# Binder edits against a Lactobacillales serine hydrolase

The target is a serine hydrolase from Lactobacillales, or possibly one domain of it.

Target sequence: MKDVLQFLNQLYQNRDQAPYSKMLTIMKGQQTRTKIPSQLPANTVVANKTGELADVENDVGIVFKDNDPFAIVVLTNQVQNPAAERQAIGALSLAAFQK

Starting binder: MELDWRVDDDGRPLMQVLEAERPNGRTVAVVIFPLNDDVDVPDEDDEDNEDYRRYRASLRRLGYSEDASLEDIVDLTPELRAALREVERAQ

Backbone model:
């Protein structure tokens, strides 16, 4: 069993092969886009999955930035204002995208 | 939140683990790493890797196992769980 960092790298490195390509396609189609994808430029391709258990607003994914794709993992605890946390995570993602 | 981006000699981002304490005392941990073909993700068994040590410490502070997997961190749908199992079988 791989930790999430090694897993995201594996997905990306094998992205042209089934079953990795299938999983990426599912992650690119996720409907909950309120965190990592939310503030990125239009048409940025993001493969992500959220975790919204009690008191967390986690998001994990790959941002397919042209020439500089990157993985991002955001872990939280004790979230009291989910909307504010989601906005903060979107801002973090945008800050990373702009480097 | 401010991010202090570490970069290599060519200006490309390195793997980074950032922690921020929010105004109400809670913690956010952000891990970012590049995925282009010229950058290696450090081995998870490399105890001398500072970024992995920081990541594991962040996991502990947030209440996760140090080897937390995708399914420990996110809410898998049935479709995504099935796809994950296919990936695990393919190695």
């Amino acid at each position: 069993m791989k930790d999430v960092l090694q897993f995201l790298n594996q997905l990306y490195q094998n992205r042209d092969q089934a079953p990795y390509s299938k999983m990426l396609t599912i992650m690119k189609g996720q409907q909950t886009r309120t965190k990592i994808p939310s503030q990125l430029p239009a048409n940025t391709v993001v493969a992500n999955k959220t975790g919204e258990l009690a008191d967390v607003e986690n998001d994990v994914g790959i941002v397919f930035k042209d020439n500089d794709p990157f993985a991002i993992v955001v872990l939280t605890n004790q979230v009291q204002n989910p909307a504010a946390e989601r906005q903060a995570i979107g801002a973090l993602s945008l800050a990373a995208f702009q480097k | 939140m401010e991010l202090d981006w570490r970069v290599d000699d060519d200006g490309r981002p390195l793997m980074q683990v950032l922690e921020a304490e929010r105004p109400n005392g809670r913690t956010v941990a952000v891990v970012i790493f590049p995925l282009n073909d010229d950058v290696d993700v450090p081995d998870e068994d490399d105890e001398d890797n500072e970024d992995y040590r920081r990541y594991r410490a962040s996991l502990r502070r947030l209440g996760y196992s140090e080897d937390a997997s995708l399914e420990d961190i996110v809410d898998l749908t049935p479709e995504l769980r099935a796809a994950l199992r296919e990936v695990e079988r393919a190695q």

All structures and changes in binding described here are predictions, not measurements.

## The binder's second helix and interface loops

The prediction for editing the binder's tyrosine 64 to leucine, isoleucine 73 to threonine and glutamate 86 to glutamine is probably no real difference in affinity. Leu64 cannot keep the hydrogen bond to target Asn58, Thr73 retains its backbone bond to that residue but packs less widely, and Gln86 gives up the salt bridge to target Lys22. The starting binder remains the reference, the best design so far and the basis for new edits.

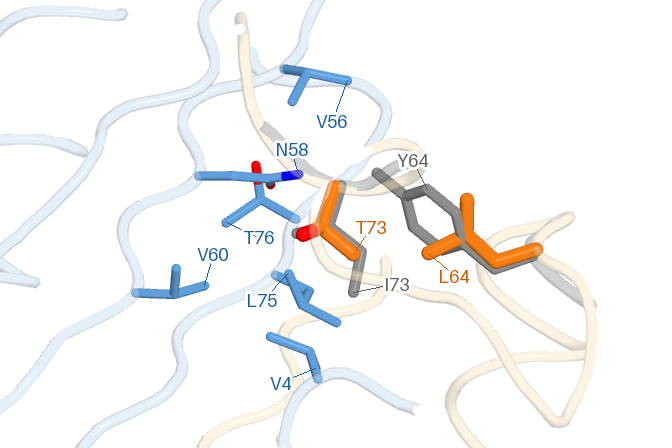
Isoleucine 73 to threonine and tyrosine 64 to leucine near target Val4, Asn58 and Leu75, with old side chains gray, new ones orange and target residues blue. These views use one predicted model apiece and draw its polar contacts as dashes; the description keeps to bonds found in a majority of the models.

With aspartate 43 to glutamine and glutamine 91 to methionine, predicted affinity stays where it was. Binder position 43 remains peripheral, while Met91 settles against target Lys2, Phe7, Gln10 and Tyr20. Extra packing at the chain's end may count for little because termini tend to be mobile. Neither edit is kept.

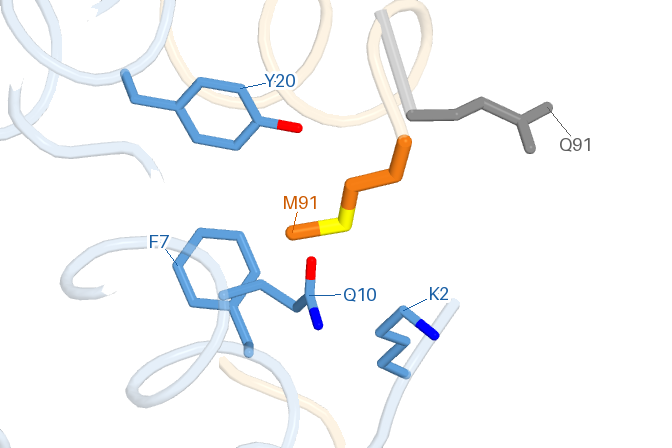
Glutamine 91 to methionine, beside target Lys2, Phe7, Gln10 and Tyr20.

For modelled binding, tryptophan 5 to phenylalanine with tyrosine 52 to arginine is neutral. The smaller ring stays on target Ala96 and exchanges Lys99 for Ala95. Arg52 replaces a hydrogen bond to target Asp3 with a salt bridge and still lies against target Leu5. Both seem to fill their predecessors' roles, and the reference stands.

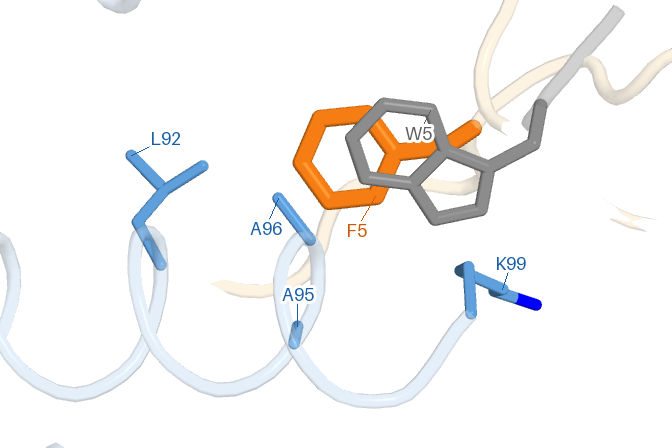
Tryptophan 5 to phenylalanine, near target Ala95, Ala96 and Lys99.

Leucine 35 to alanine, alanine 68 to arginine and aspartate 75 to glutamate give a predicted loss in affinity. Ala35 keeps its backbone bond to target Pro69 but no longer reaches target Asn9, Ile62 or Ala71. Arg68 and Glu75 also hold their backbone bonds, though Glu75 loses a hydrogen bond to the backbone of target Glu52. Reduced nonpolar packing at position 35 is a plausible cause, but the edits cannot be separated, and all are dropped.

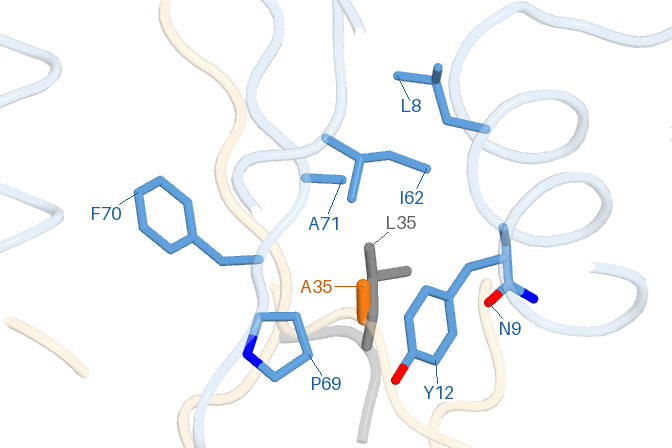
Leucine 35 to alanine, among target Asn9, Tyr12, Ile62 and Ala71.

## The binder's second strand and the loop after it

With arginine 26 to threonine and valine 41 to phenylalanine, predicted affinity rises. Thr26 gives up a salt bridge to target Glu85, but hydrogen bonds to the target backbone at Gln80 as well as Gln78. Where Val41 meets only target Asn9, Phe41 also covers Leu5 and Gln6. The short polar side chain, the broader ring or both could account for the gain. This design becomes the reference.

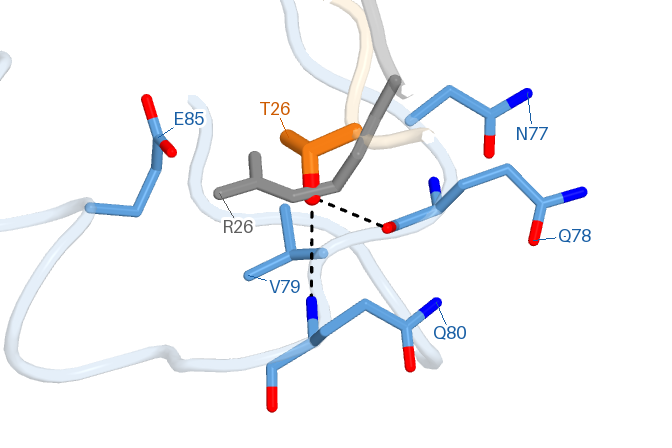
Arginine 26 to threonine, beside target Gln78, Val79, Gln80 and Glu85.

For computed binding, valine 28 to alanine, phenylalanine 41 to glutamate and alanine 68 to glutamate are together detrimental. Ala28 only grazes target Thr76, Glu41 loses the ring's contacts with target Leu5 and Asn9, and Glu68 loses the backbone bond to target Val4. Binder Thr26 also sheds its hydrogen bonds. Any of these losses could contribute, and the edits are discarded.

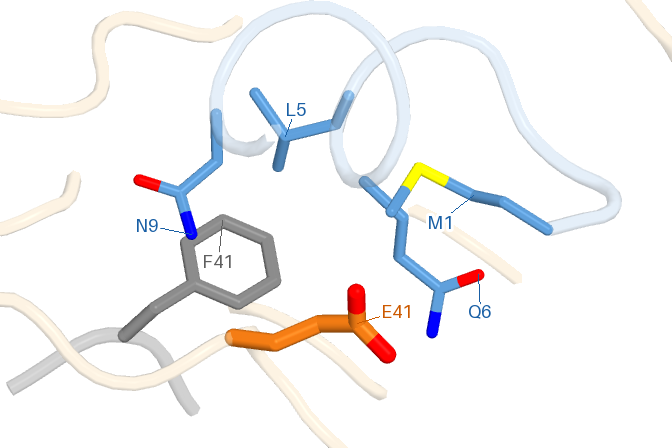
Phenylalanine 41 to glutamate, facing target Leu5, Gln6 and Asn9.

## The binder's helices and neighbouring loops

The prediction for valine 87 to histidine and alanine 90 to tryptophan is probably no real change in affinity. His87 keeps valine's contacts with target Pro19, Tyr20 and Met23 and adds a hydrogen bond to that tyrosine. Trp90 spreads from target Pro19 onto Ala18. This patch appears to accept larger residues without rewarding them, so the reference is unchanged.

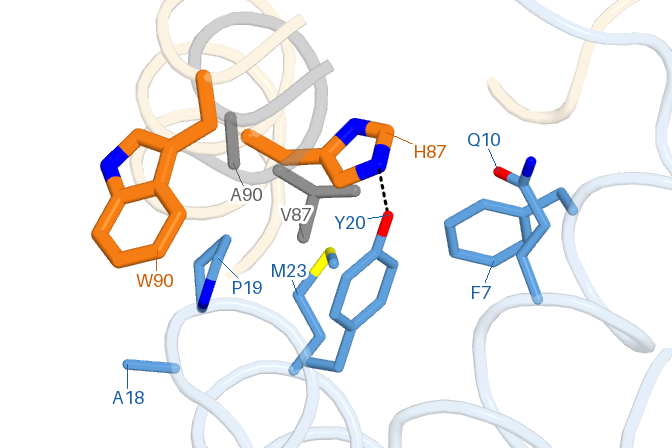
Valine 87 to histidine and alanine 90 to tryptophan, near target Ala18, Pro19, Tyr20 and Met23.

With isoleucine 73 to valine, glutamate 79 to methionine and alanine 90 to glycine, expected affinity holds steady. Val73 leaves target Val4 but keeps its backbone bond to Asn58 and its contact with Leu75. Met79 rests on target Ile26 as glutamate does, and Gly90 loses touch with the target. As with threonine earlier, position 73 seems not to need isoleucine's full bulk. No edit is carried forward.

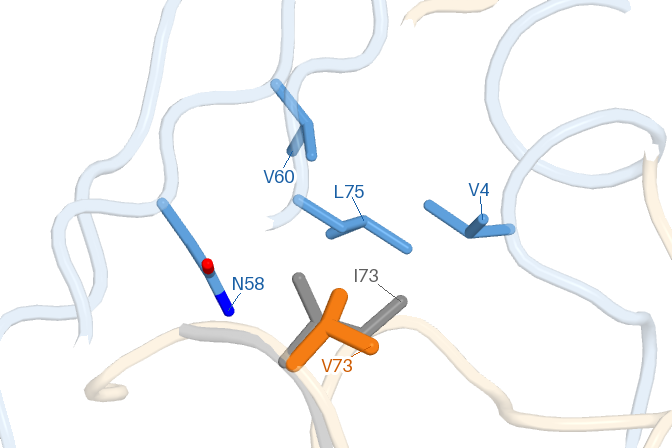
Isoleucine 73 to valine, among target Val4, Asn58, Val60 and Leu75.

For predicted binding, the combination of glutamate 44 to arginine, alanine 68 to leucine and glutamate 86 to glycine is detrimental. This is despite Arg44 turning a like-charge encounter with target Asp3 into a salt bridge. Leu68 keeps the backbone bond to target Val4, while Gly86 loses the salt bridge to target Lys22. Gln86 loses that bridge in a neutral design, so glycine's tendency to weaken helices, or one of the other edits, is a likelier explanation. The reference stands.

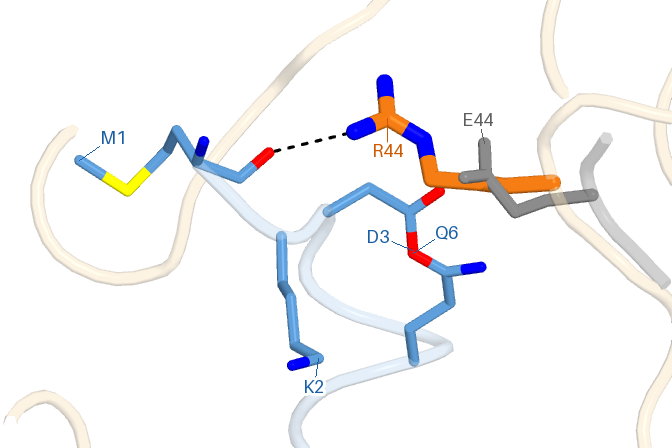
Glutamate 44 to arginine, near target Asp3 and Gln6.

Leucine 62 to proline, leucine 70 to isoleucine and alanine 83 to arginine bring a computed loss in affinity. Ile70 adds contacts with target Val4 and Val60, and Arg83 with target Lys22 and Ile26. However, Pro62 no longer lies against target Leu75 and Thr76, and binder Glu86 loses its salt bridge. Proline may disturb the first helix, and arginine puts a positive charge beside a target lysine. The edits are dropped.

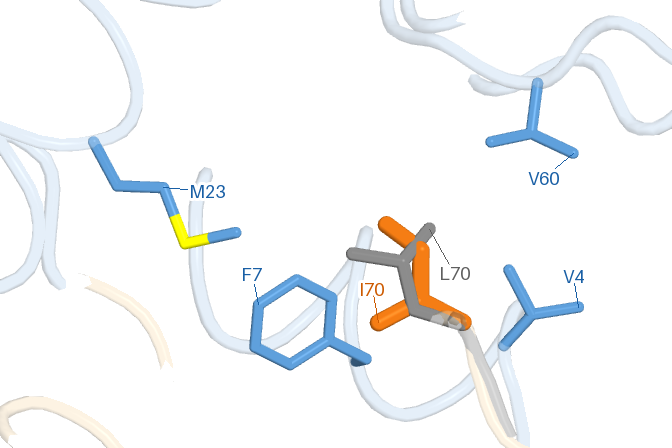
Leucine 70 to isoleucine, among target Val4, Phe7 and Val60.

With tyrosine 52 to asparagine and aspartate 75 to isoleucine, modelled affinity stays about level. Asn52 no longer reaches target Asp3. Ile75 loses aspartate's contacts with target Gly51, Glu52 and Leu53, but preserves the backbone bonds to Lys49 and Thr50. The main chain may therefore do most of the work at position 75. Neither edit is adopted.

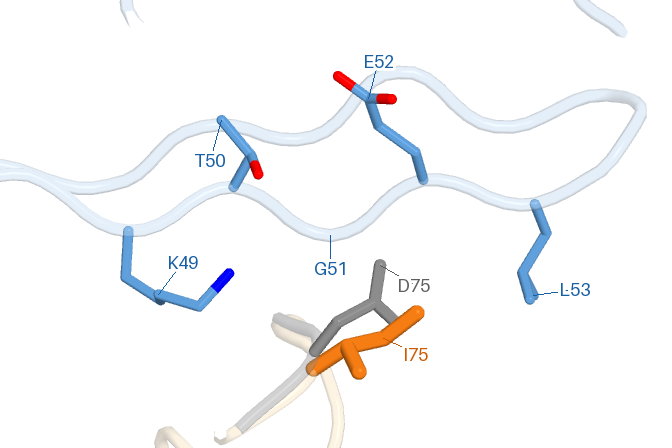
Aspartate 75 to isoleucine, along target Lys49 through Leu53.

For predicted binding, aspartate 10 to asparagine with glutamate 44 to tyrosine is neutral. Binder position 10 has no lasting target contact in either form. Tyr44 removes the negative charge near target Asp3 and stays against Gln6, without the hydrogen bond. Taken with the Arg44 design, this suggests that the repulsion is a minor burden. The reference is retained.

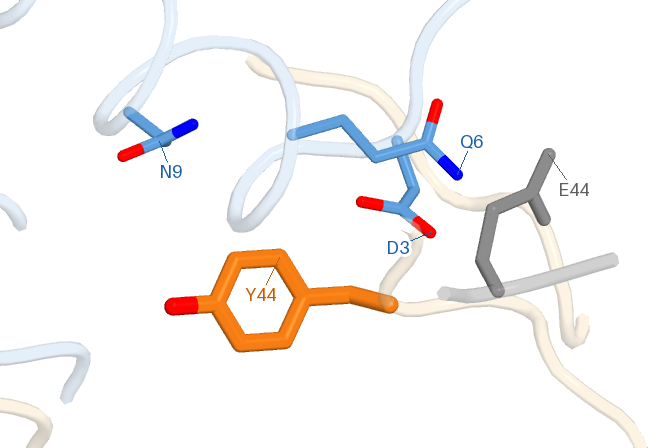
Glutamate 44 to tyrosine, near target Asp3, Gln6 and Asn9.

The prediction for asparagine 24 to aspartate and leucine 80 to glutamate is probably no real difference in affinity. Asp24 keeps the contact with target Gln80. Glu80 leaves target Met23, stays on Ile26 and forms a salt bridge with Lys49. The new charge pair may offset the lost nonpolar packing. These edits are not kept.

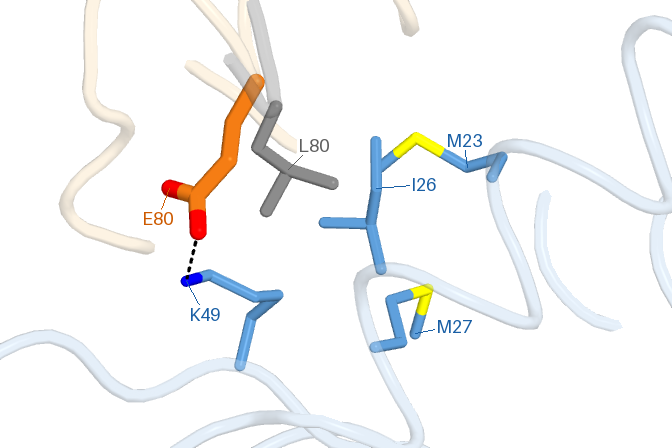
Leucine 80 to glutamate, among target Met23, Ile26 and Lys49.

## The paired strands and the target's N-terminal region

With valine 31 to phenylalanine and leucine 35 to methionine, computed affinity is essentially unchanged. Phe31 maintains the strand pairing with target Val73, while its side chain shifts from target Leu5 to Val73 and Leu75. Met35 keeps most of leucine's contacts, exchanging target Ile62 for Asn9. Methionine plausibly fills this site as alanine cannot. The reference stands.

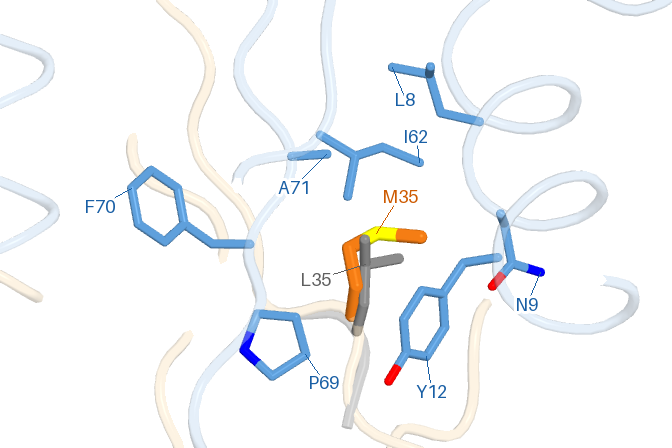
Leucine 35 to methionine, among target Asn9, Tyr12, Ile62 and Ala71.

For expected binding, tyrosine 64 to glutamate with serine 69 to aspartate is neutral. Glu64 loses contact with target Asn58 and Leu75, and Asp69, like serine, only skims the target's N-terminus. New polar contacts from binder Tyr55 and Arg56 to target Asp3 may compensate. The Tyr64 hydrogen bond again looks dispensable, and neither edit is carried forward.

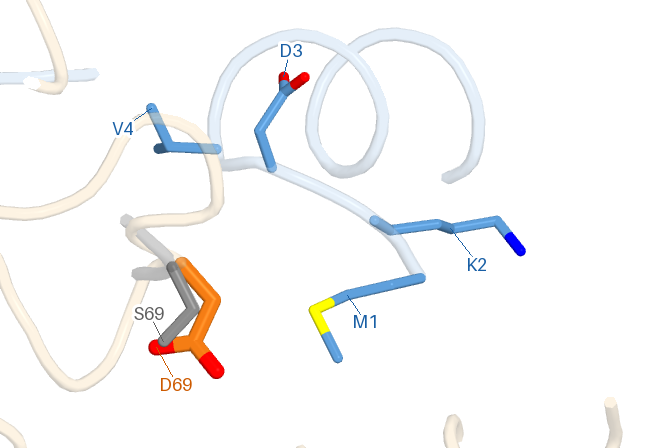
Serine 69 to aspartate, beside target Met1 through Val4.

Leucine 84 to alanine and glutamate 88 to aspartate probably make no real difference to predicted affinity. Ala84 still meets target Phe7 and Met23, which may be why shortening is tolerated here. Asp88 rests against target Met1, which glutamate only brushes. The reference is unchanged.

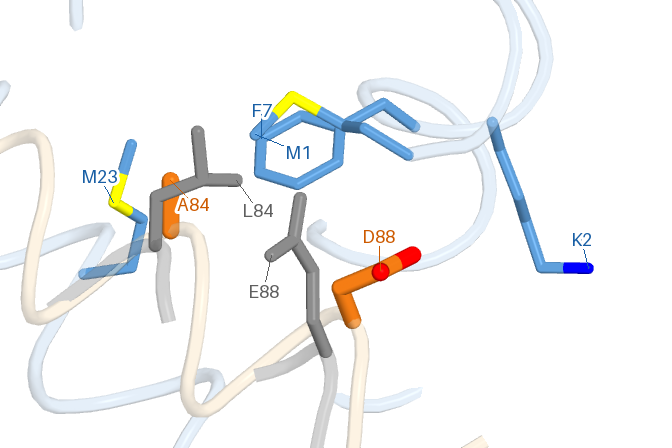
Leucine 84 to alanine and glutamate 88 to aspartate, near target Met1, Phe7 and Met23.

## The binder's strands and the target's C-terminal helix

With leucine 3 to lysine, arginine 22 to proline and tyrosine 55 to phenylalanine, predicted affinity falls. Lys3 loses the nonpolar contact with target Leu92. Pro22 removes the remaining salt bridge to target Glu85 and, lacking a backbone NH, may distort the binder's first strand. Phe55 keeps target Leu5 and adds Val4, so it seems the least likely cause. All three are discarded.

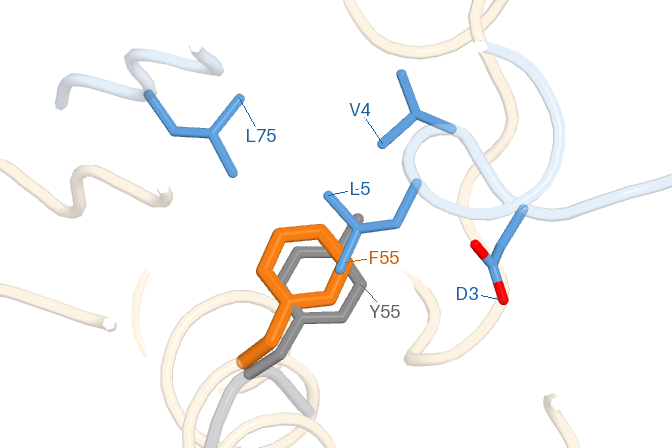
Tyrosine 55 to phenylalanine, near target Asp3, Val4 and Leu5.

For modelled binding, glutamine 16 to threonine, alanine 29 to leucine and asparagine 36 to aspartate are together beneficial. Leu29 keeps the backbone pairing with target Leu75 and now packs against that residue too. Asp36 gains a backbone hydrogen bond to target Gln13, while position 16 stays out of regular contact. Binder Trp5 also picks up target Phe70 and a bond to the backbone of target Ala96. Leucine packing on leucine may reinforce the paired strands, though no edit is isolated. This design becomes the reference.

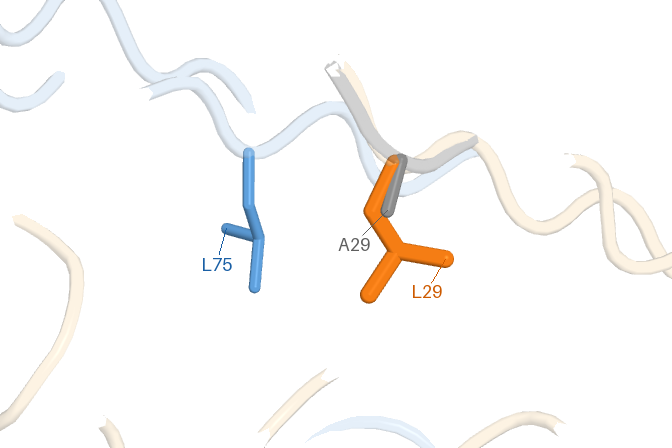
Alanine 29 to leucine, opposite target Leu75.

The prediction for valine 28 to alanine and proline 34 to alanine is probably a loss in affinity. Ala28 again falls short of packing against target Thr76, and position 34 remains marginal to the interface. Binder Met1 leaves target Leu92, and binder Trp5 loses its new contacts. Both designs with Ala28 fare worse, which points to that edit, although removing proline could also loosen the strand's end. The edits are dropped.

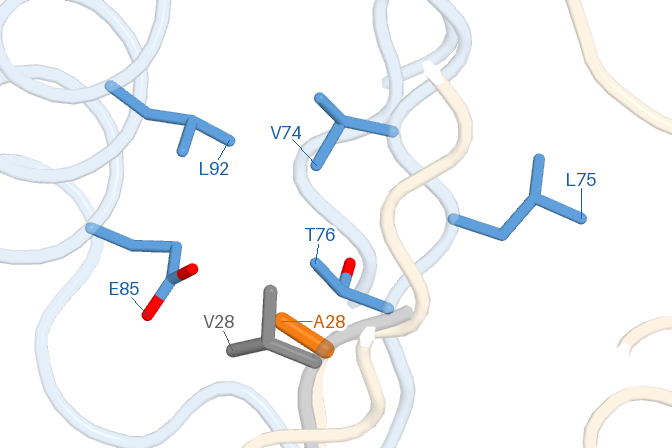
Valine 28 to alanine, near target Leu75, Thr76 and Glu85.

## The whole interface

The best design carries glutamine 16 to threonine, arginine 26 to threonine, alanine 29 to leucine, asparagine 36 to aspartate and valine 41 to phenylalanine. Its predicted binding is far better than the starting binder's, and its interface is modelled with confidence.

Final binder: MELDWRVDDDGRPLMTVLEAERPNGTTVLVVIFPLDDDVDFPDEDDEDNEDYRRYRASLRRLGYSEDASLEDIVDLTPELRAALREVERAQ

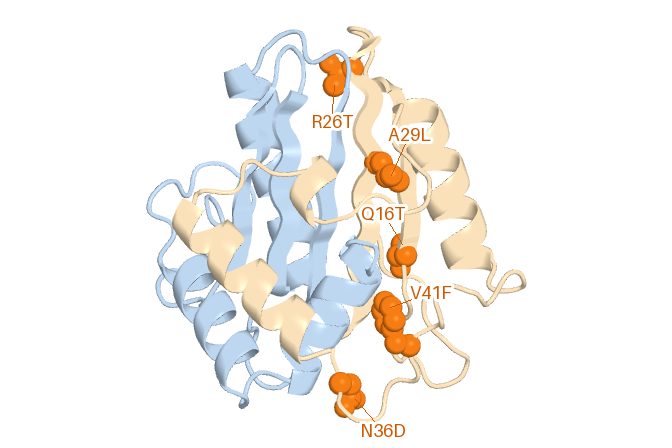
The final complex, with the target pale blue, the binder pale orange and side chains that differ from the start as orange spheres.

The predictions favor a binder strand paired with the target backbone from Ala71 to Asn77, supported by substantial nonpolar side chains. These are Val28 on target Thr76, Leu29 on target Leu75, and leucine or methionine at position 35 against target Tyr12 and Ala71. They also favor a short hydrogen-bonding residue at binder position 26 and an aromatic ring at 41 over target Leu5, Gln6 and Asn9. Binder Leu3, an aromatic residue at 5 and Arg22 engage the target's C-terminal helix. Each preference is inferred from edits made in groups.

Binder positions 73 and 75 keep their backbone bonds with varied side chains, while extra bulk at 87 and 90 brings no predicted gain. The predictions argue against alanine at 28 or 35, charged replacements for the nonpolar residues at 3 or 41, and proline or glycine within the strand and helices at 22, 62 and 86. Alanine is the cautious choice at 68, since every larger residue tried there belongs to a design with weaker predicted binding.